Mutating a nanobody against a bacterial CBS domain protein

The target is a bacterial CBS domain-containing protein. Its binding site takes in a helical stretch bearing leucines and charged side chains, a second short helix, and the neighbouring loops. The binder is a nanobody of 113 residues.

Target sequence: MRATVAPIERFMSSVLVVIAPEQPLLEAARLMRLHSIRHLPVVQKGKLVGILSQRDVHLLETLDDVDPARVLVEEAMVRDLYTVEPDEPIDHVASQMAERRIGTAVVAHGPKLLGLFTTTDALRALAAYAIAGEVPGGDEAME

Starting nanobody: DVQLVESGGGLVQPGGSLRLSCAASESLFRLSIMAWYRQGPGEQRELVAVILSSGRTGYADSVKGRFTISRDNAKNMVYLLMSNLRPEDTAVYYCNRLGGEPWGQGTQVTVSS

Computed backbone of the complex, before any changes:
């Protein structure tokens, strides 16, 4: 009788901007700052081919001889992605992310990117469940 | 299954050389940026060198010209050739994908006269 678990698509972040793998890392960093995002999907010919994280970009930038204008996105992106279907239960996805120490899950149906589920999104989901009452039963009319 | 095994450390005199090796699982290694980090006594772990999937390399200023990172994609191996070692290079050296976790045991490099 536990509370109904929402599908991941309920809490995922929409994808507003993507980048091509042949573009410079500097452009990726600019887009991340402009849109206040920490993960940037990499799309080639309509297909998701990787994800670039702000953390990885920042790590590379600590090395003076790595020029973000000359490094391509495809050289720095992660290709081994944790991908889930939009109807996957959020508790399963969050548990997997915690266990595997993954900062972002990709929400996709086949090759079609639908959204991202980040640790920030997970925190928002936690807050939403707390506001709606974590106590099993779901009877908000009673106290 | 993610596995990282660093090796090749040891005690060496200043000016000496060592070659560190890192064996990684294919899932961790393939098409990833691989990196060497180090952590000295009482210090935070710091990035030392990277090698991108393209073979492009990058180094921290403190080691540039003395250290060379390389990779063997067929064997899923990453190497760090350290030359002209100094006492300040004393640290536990770790390999990983860039930004990756968890960490291996590392390999101790001690530079002492």
């Amino acid at each position: 009788m536990r509370a109904t678990v929402a599908p991941i698509e309920r809490f995922m972040s929409s994808v507003l901007v993507v980048i091509a793998p042949e573009q410079p890392l500097l452009e990726a960093a600019r887009l991340m700052r402009l849109h206040s995002i920490r993960h940037l999907p990499v799309v080639q010919k309509g297909k998701l081919v990787g994800i670039l994280s702000q953390r990885d970009v920042h790590l590379l930038e600590t090395l003076d001889d790595v020029d973000p204008a000359r490094v391509l996105v495809e050289e720095a992106m992660v290709r081994d992605l944790y991908t889930v279907e939009p109807d996957e239960p959020i508790d399963h996805v969050a548990s997997q992310m915690a266990e595997r120490r993954i900062g972002t899950a990709v929400v996709a149906h086949g090759p079609k990117l639908l959204g991202l589920f980040t640790t920030t999104d997970a925190l928002r989901a936690l807050a939403a469940y707390a506001i709606a009452g974590e106590v099993p039963g779901g009877d908000e009319a009673m106290e | 299954d993610v596995q990282l095994v660093e090796s090749g450390g040891g005690l060496v005199q200043p000016g000496g050389s060592l070659r560190l090796s890192c064996a990684a699982s294919e899932s961790l290694f393939r098409l990833s940026i691989m990196a060497w980090y180090r952590q000295g006594p009482g210090e935070q772990r710091e990035l030392v060198a990277v090698i991108l999937s393209s073979g492009r390399t990058g180094y921290a200023d403190s080691v540039k010209g003395r250290f060379t990172i390389s990779r063997d994609n067929a064997k899923n191996m990453v190497y760090l050739l350290m030359s002209n070692l100094r006492p300040e290079d004393t640290a536990v050296y770790y390999c990983n994908r860039l930004g990756g976790e968890p960490w291996g045991q590392g390999t101790q490099v001690t530079v002492s006269s």

All structures and binding outcomes here are computed, and none has been measured. Residues are numbered sequentially along each chain, without an antibody numbering scheme. Each round mutates the parent, meaning the best design so far, and is compared with it. Mutations are always in the binder.

1. What happens with isoleucine in place of Val50 and lysine in place of Arg97? Val50, in CDR2, rests against the target's Leu60 and Leu63, while Arg97, in CDR3, only grazes the target's Val78.

Result: The pair comes out far behind in the prediction. Ile50 keeps the target's Leu63 but loses Leu60, and Lys97 still only grazes Val78. The binder's Arg56 also loses its salt bridge to the target's Glu75. A bulkier residue at 50 may shift CDR2, but neither mutation is tested alone.

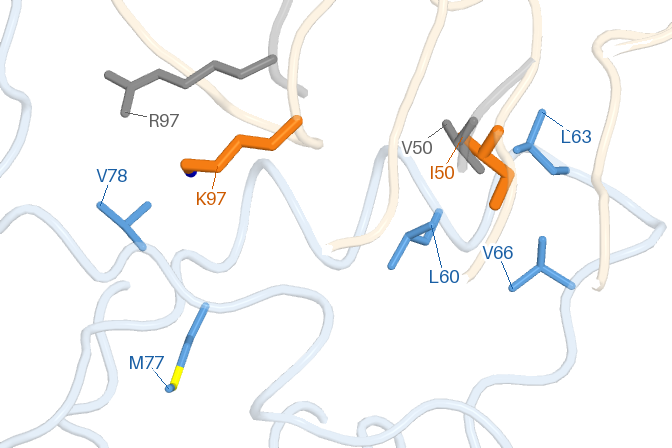
Isoleucine at 50 and lysine at 97 near the target's Leu60, Leu63 and Val78, with old side chains in gray, new ones in orange and target residues in blue. Only one of the repeated predictions is pictured each time, with dashes for its possible hydrogen bonds; the text follows the consensus of the predictions, so the two can differ.

2. How does the design fare with asparagine in place of Gly58? This CDR2 glycine lightly brushes the target's Leu63, Asp65 and Val66.

Result: Predicted binding is greatly reduced, and the model cannot place the binder with confidence. There may be no room for a side chain here, or the backbone may need glycine's flexibility.

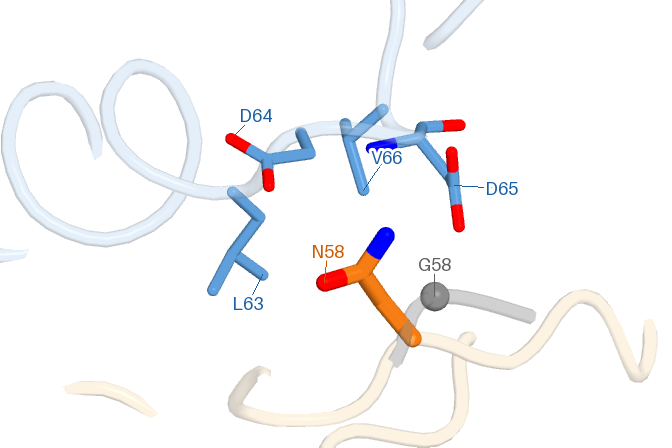
Asparagine at 58 beside the target's Leu63, Asp64, Asp65 and Val66.

3. What about threonine in place of Gly99? This CDR3 glycine forms a backbone hydrogen bond with the target's Arg55.

Result: The mutation is expected to help, and this design becomes the parent. Thr99 lies against the target's Arg55 and Leu59 and hydrogen-bonds to Asp56. The binder's Glu101 also gains a salt bridge with the target's Arg101. Threonine offers both a methyl and a hydroxyl group, which plausibly suits this partly greasy, partly charged surface.

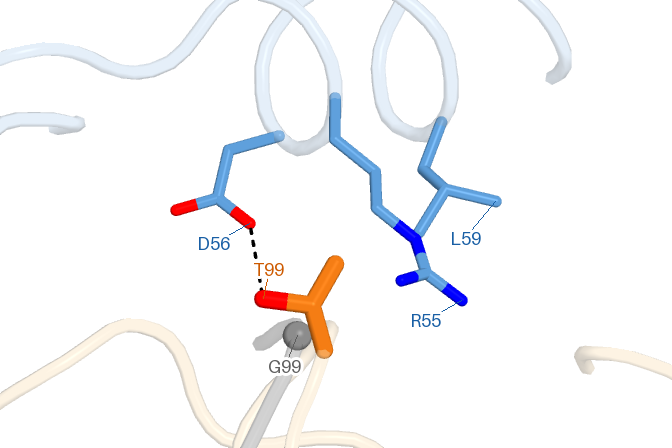
Threonine at 99 with the target's Arg55, Asp56 and Leu59.

4. What follows from histidine in place of Thr99? The threonine touches the target's Arg55 and Leu59 and hydrogen-bonds to Asp56.

Result: This design is expected to be a weaker binder, so threonine stays. His99 makes the same contacts, which leaves the drop unexplained.

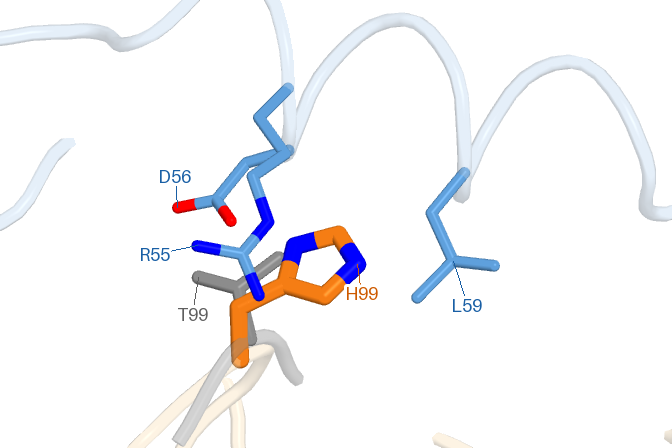
Histidine at 99 with the target's Arg55, Asp56 and Leu59.

5. What is the effect of aspartate in place of Ser53 together with proline in place of Leu98? Ser53, in CDR2, hydrogen-bonds to the backbone of the target's Glu75. Leu98, in CDR3, sits against the target's Asp56, Leu59 and Leu60.

Result: The design is far less likely to bind, by the model, and no reliable binding position emerges. Aspartate brings negative charge toward an acidic patch, while proline removes a long hydrophobic side chain and constrains the loop. Either could be responsible.

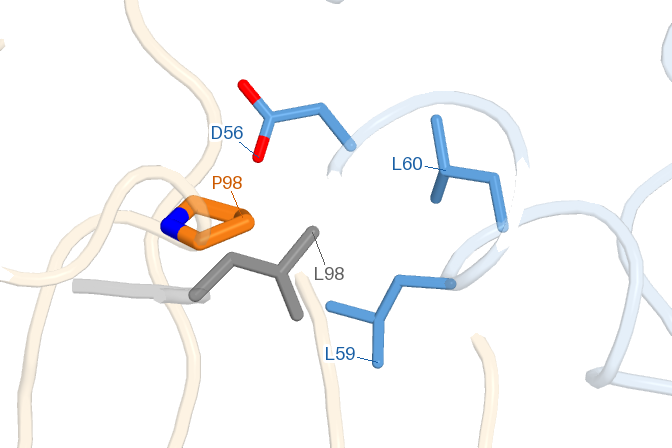
Proline at 98 near the target's Asp56, Leu59 and Leu60.

6. What does arginine in place of Tyr59 do? This CDR2 residue uses its backbone to hydrogen-bond with the target's Asp65.

Result: Predicted binding is essentially unchanged, and the parent stays. Arg59 keeps the backbone bond and adds a salt bridge to the target's Asp65. Such a pairing may earn little if it is exposed, since water already stabilizes both charges.

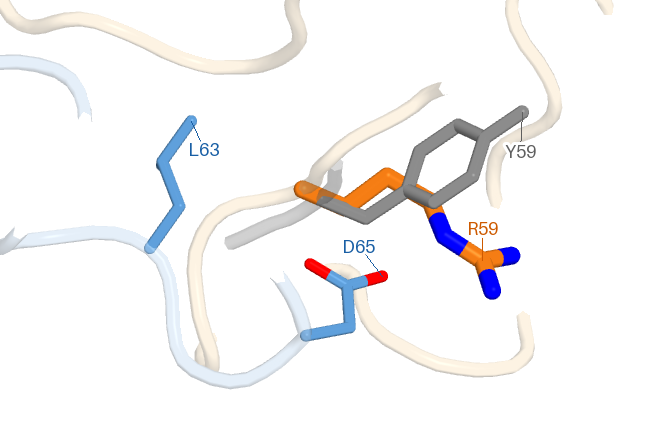
Arginine at 59 with the target's Leu63 and Asp65.

7. How does isoleucine in place of Pro102 compare? The proline, in CDR3, makes only glancing contact with the target's Arg101.

Result: The two designs come out about level in the prediction, so proline is kept. Ile102 is just as peripheral, which probably explains the indifference.

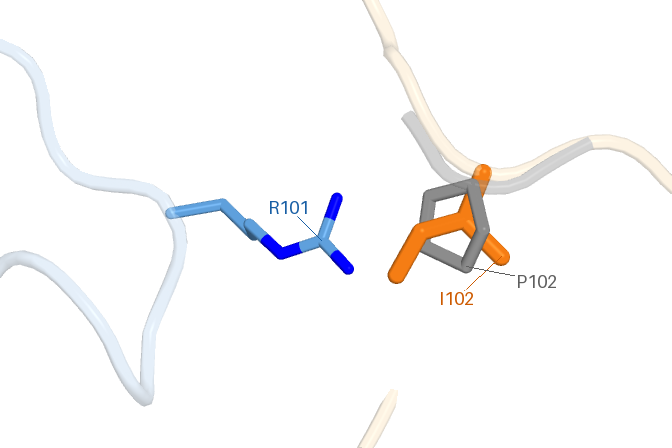
Isoleucine at 102 near the target's Arg101.

8. What happens with glutamine in place of Arg56? This CDR2 arginine hydrogen-bonds to the backbone of the target's Arg70, leans on Val71 and forms a salt bridge with Glu75.

Result: The mutation is expected to hurt. Gln56 only skims the target's Asp65, Asp67 and Arg70. The binder's Ser54 loses its hold on the target's Glu75, although the binder's Ile33 gains contact there. Being shorter and neutral, glutamine apparently cannot replace arginine's reach and charge.

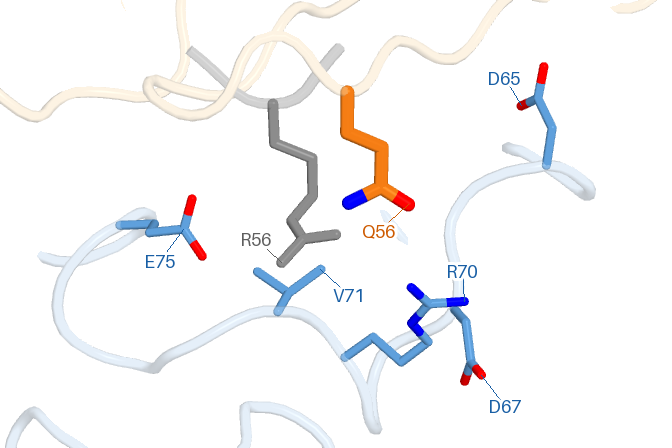
Glutamine at 56 among the target's Asp65, Asp67, Arg70, Val71 and Glu75.

9. What about valine in place of Ile33 and threonine in place of Ser53? Ile33, in CDR1, rests on the target's Ala76, and Ser53 hydrogen-bonds to the backbone of the target's Glu75.

Result: The pair comes out ahead in the prediction, and both mutations join Thr99 in the new parent. Val33 still meets the target's Ala76. Thr53 keeps the existing bond and adds a backbone-to-backbone hydrogen bond with the target's Glu75. The loops may now sit more snugly, though the credit cannot be divided between the mutations.

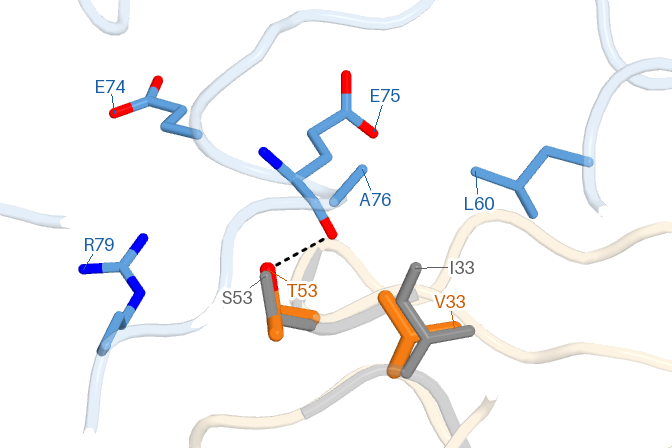
Valine at 33 and threonine at 53 near the target's Glu74, Glu75 and Ala76.

10. What comes of arginine in place of Leu52? This CDR2 leucine nestles against the target's Val71 and Glu75.

Result: Predicted binding is sharply reduced, with no dependable placement of the binder. Although the target's Glu75 offers an opposite charge, the spot probably calls for hydrophobic packing, which a long charged side chain supplies poorly.

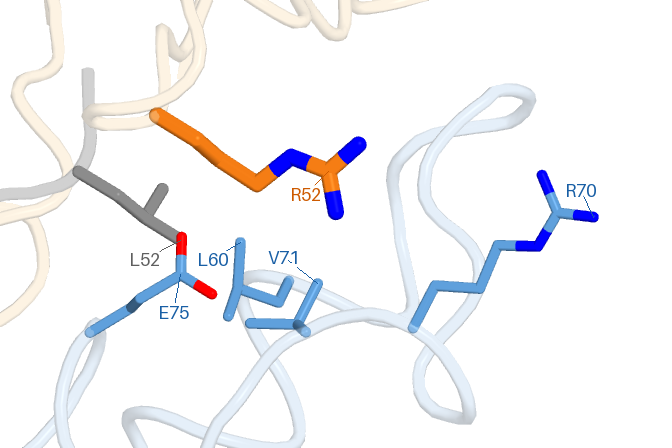
Arginine at 52 near the target's Leu60, Arg70, Val71 and Glu75.

11. How does the design fare with tyrosine in place of both Arg56 and Glu101? Arg56 engages the target's Arg70 backbone, Val71 and Glu75. In this parent, Glu101 of CDR3 hardly reaches the target's Arg101.

Result: The design is less likely to bind, by the model. Tyr56 hydrogen-bonds to the backbone of the target's Asp65 and Asp67 and touches Val66 and Val71, while Tyr101 lies against the target's Arg101. The salt bridge to the target's Glu75 is gone, as in round 8. That is a plausible cause, though the second mutation may contribute.

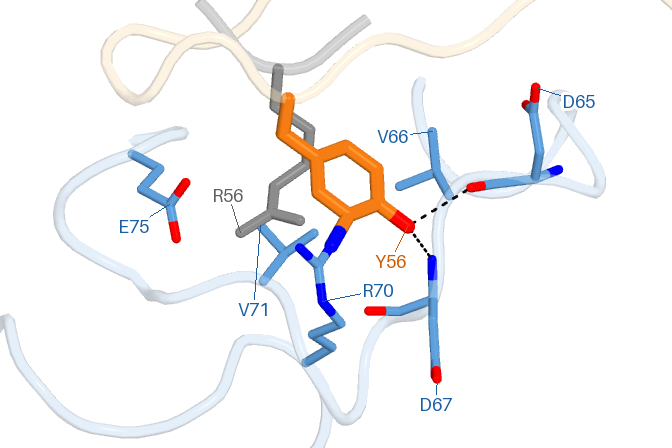
Tyrosine at 56 with the target's Asp65, Val66, Asp67, Val71 and Glu75.

12. What is the effect of histidine in place of Leu52 with asparagine in place of Thr53? Leu52 contacts the target's Val71 and Glu75, and Thr53 hydrogen-bonds with the Glu75 backbone.

Result: This is expected to be a much weaker binder, and the model settles on no convincing complex. A polar ring at 52 may spoil the hydrophobic fit, but asparagine could also disturb the bonds at 53.

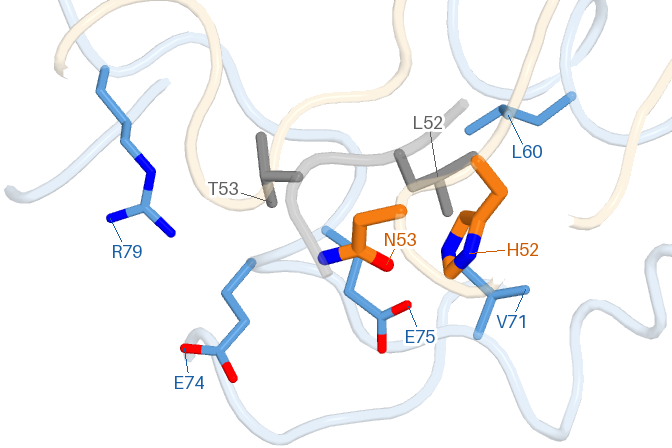
Histidine at 52 and asparagine at 53 near the target's Val71, Glu74 and Glu75.

13. What does valine in place of Leu52 do? The leucine again starts out against the target's Val71 and Glu75.

Result: The design falls far behind in the prediction. Val52 still touches the target's Glu75, but both it and the binder's Arg56 lose contact with the target's Val71. Hydrophobic character alone seems insufficient, and leucine's extra length probably matters.

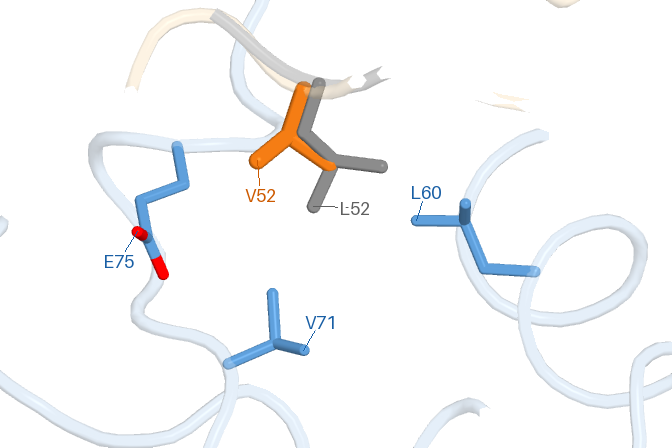
Valine at 52 near the target's Leu60, Val71 and Glu75.

14. What follows from leucine in place of Tyr59 and lysine in place of Thr99? Tyr59 has its backbone bond to the target's Asp65. Thr99 here touches the target's Arg55 and Asp56 and hydrogen-bonds to the latter.

Result: Predicted binding is about the same, and neither mutation is kept. Leu59 preserves the backbone bond, which needs no particular side chain. Lys99 makes only a backbone hydrogen bond with the target's Arg55. Threonine's bond to the target's Asp56 may therefore be dispensable, unless the two mutations offset each other.

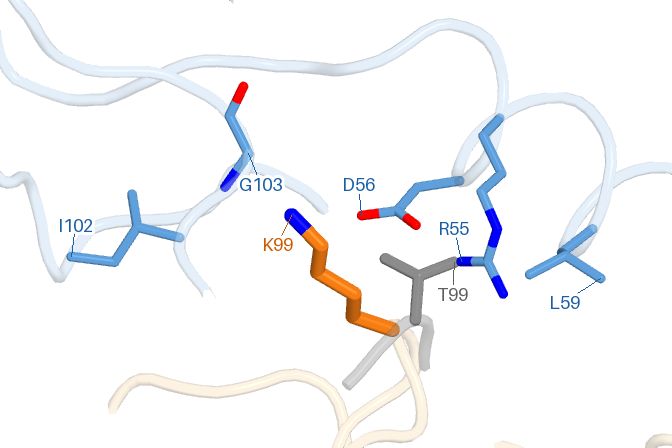
Lysine at 99 near the target's Arg55, Asp56 and Leu59.

15. What happens with glycine in place of Ser32? This CDR1 serine has no consistent contact with the target.

Result: Predicted binding is improved, and Gly32 enters the parent. The glycine merely brushes the target's Met77, but the binder's Phe29 and Arg30 gain contacts with the target's Arg79, through packing and a backbone-to-backbone hydrogen bond respectively. Glycine probably lets CDR1 bend toward the target. This seems to outweigh the binder's Glu26 approaching the like-charged target Asp80, and the binder's Leu47 leaving the target's Leu59.

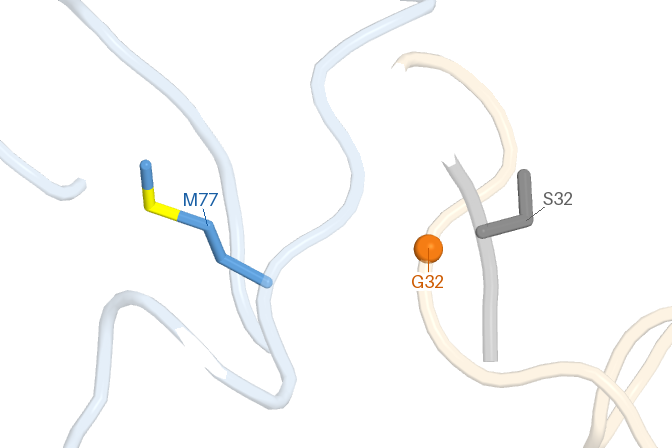
Glycine at 32 beside the target's Met77.

16. What about tyrosine in place of Val33 and arginine in place of Ser54? Val33 sits on the target's Ala76. Ser54, in CDR2, touches the target's Glu75 and hydrogen-bonds to it.

Result: The pair is expected to hurt badly. Tyr33 hydrogen-bonds to the target's Asp56 and spreads over Ala76, Met77 and Val78, while Arg54 trades its hydrogen bond for a salt bridge with the target's Glu74. However, the binder's Arg30 loses the target's Arg79, and the binder's Leu98 loses the target's Leu59. The added bulk, from either mutation or both, may push neighbouring loops out of position.

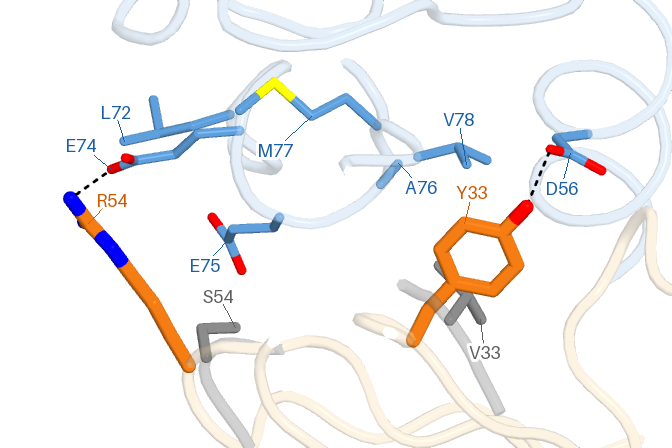
Tyrosine at 33 and arginine at 54 with the target's Asp56, Glu74, Glu75, Ala76, Met77 and Val78.

17. How does tyrosine in place of Leu52 compare? The leucine lies against the target's Val71 and Glu75.

Result: The design comes out behind in the prediction. Tyr52 keeps both partners and adds the target's Leu60 and Ala76, but the binder's Arg56 loses packing on the target's Val71, as does the binder's Arg30 on the target's Arg79. The ring may supply the reach that valine lacks while crowding its neighbours.

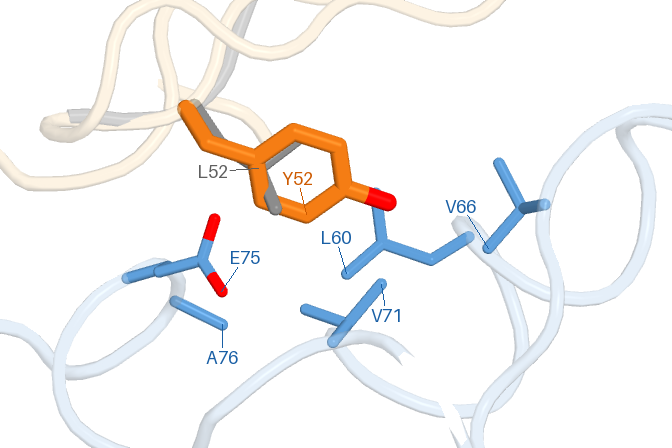
Tyrosine at 52 with the target's Leu60, Val71, Glu75 and Ala76.

The best design overall comes from round 15 and carries Gly32, Val33, Thr53 and Thr99. Its modelled interface is confident, and it is expected to be a much stronger binder than the starting nanobody.

Final sequence: DVQLVESGGGLVQPGGSLRLSCAASESLFRLGVMAWYRQGPGEQRELVAVILTSGRTGYADSVKGRFTISRDNAKNMVYLLMSNLRPEDTAVYYCNRLTGEPWGQGTQVTVSS

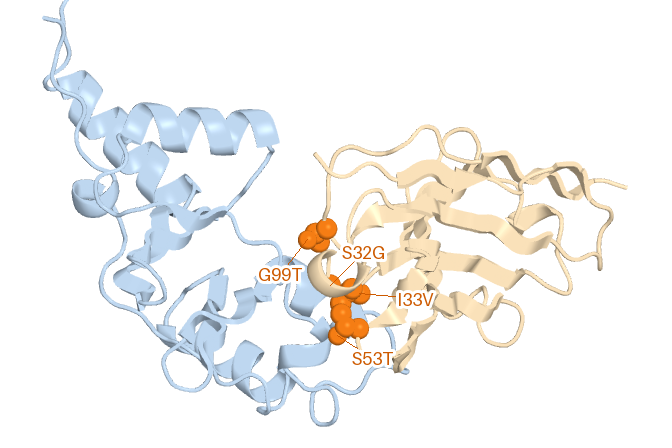
The whole final complex, with the target in pale blue, the binder in pale orange and the side chains that differ from the start as orange spheres.

What does this target want from a binder? The predictions favor a closely fitted CDR2 around the target's Val71 and Glu75. The binder's position 52 does best with leucine, ahead of shorter, aromatic and charged alternatives. Position 56 favors arginine, which pairs with the target's Glu75. The best design also has small hydroxyl side chains at 53 and 54 for hydrogen bonding, and glycine at 58.

The target's Leu59, Leu60 and Leu63 form a hydrophobic patch, covered by the binder's Leu47, Val50 and Leu98, although none of these is tested alone. Beside it, threonine at binder position 99 is predicted to do better than glycine or histidine. In CDR1, the predictions favor glycine at 32, apparently because it lets Phe29 and Arg30 settle against the target's Arg79 and Asp80, with the compact Val33 resting on the target's Ala76. Binder positions 59 and 102 look tolerant of change.

The predictions argue against replacing the binder's Leu52, Arg56 or Gly58, and suggest caution with bulk at 33 and 54, an acid at 53 or proline at 98. Extra contacts alone do not improve predicted binding, especially when they displace those already in place.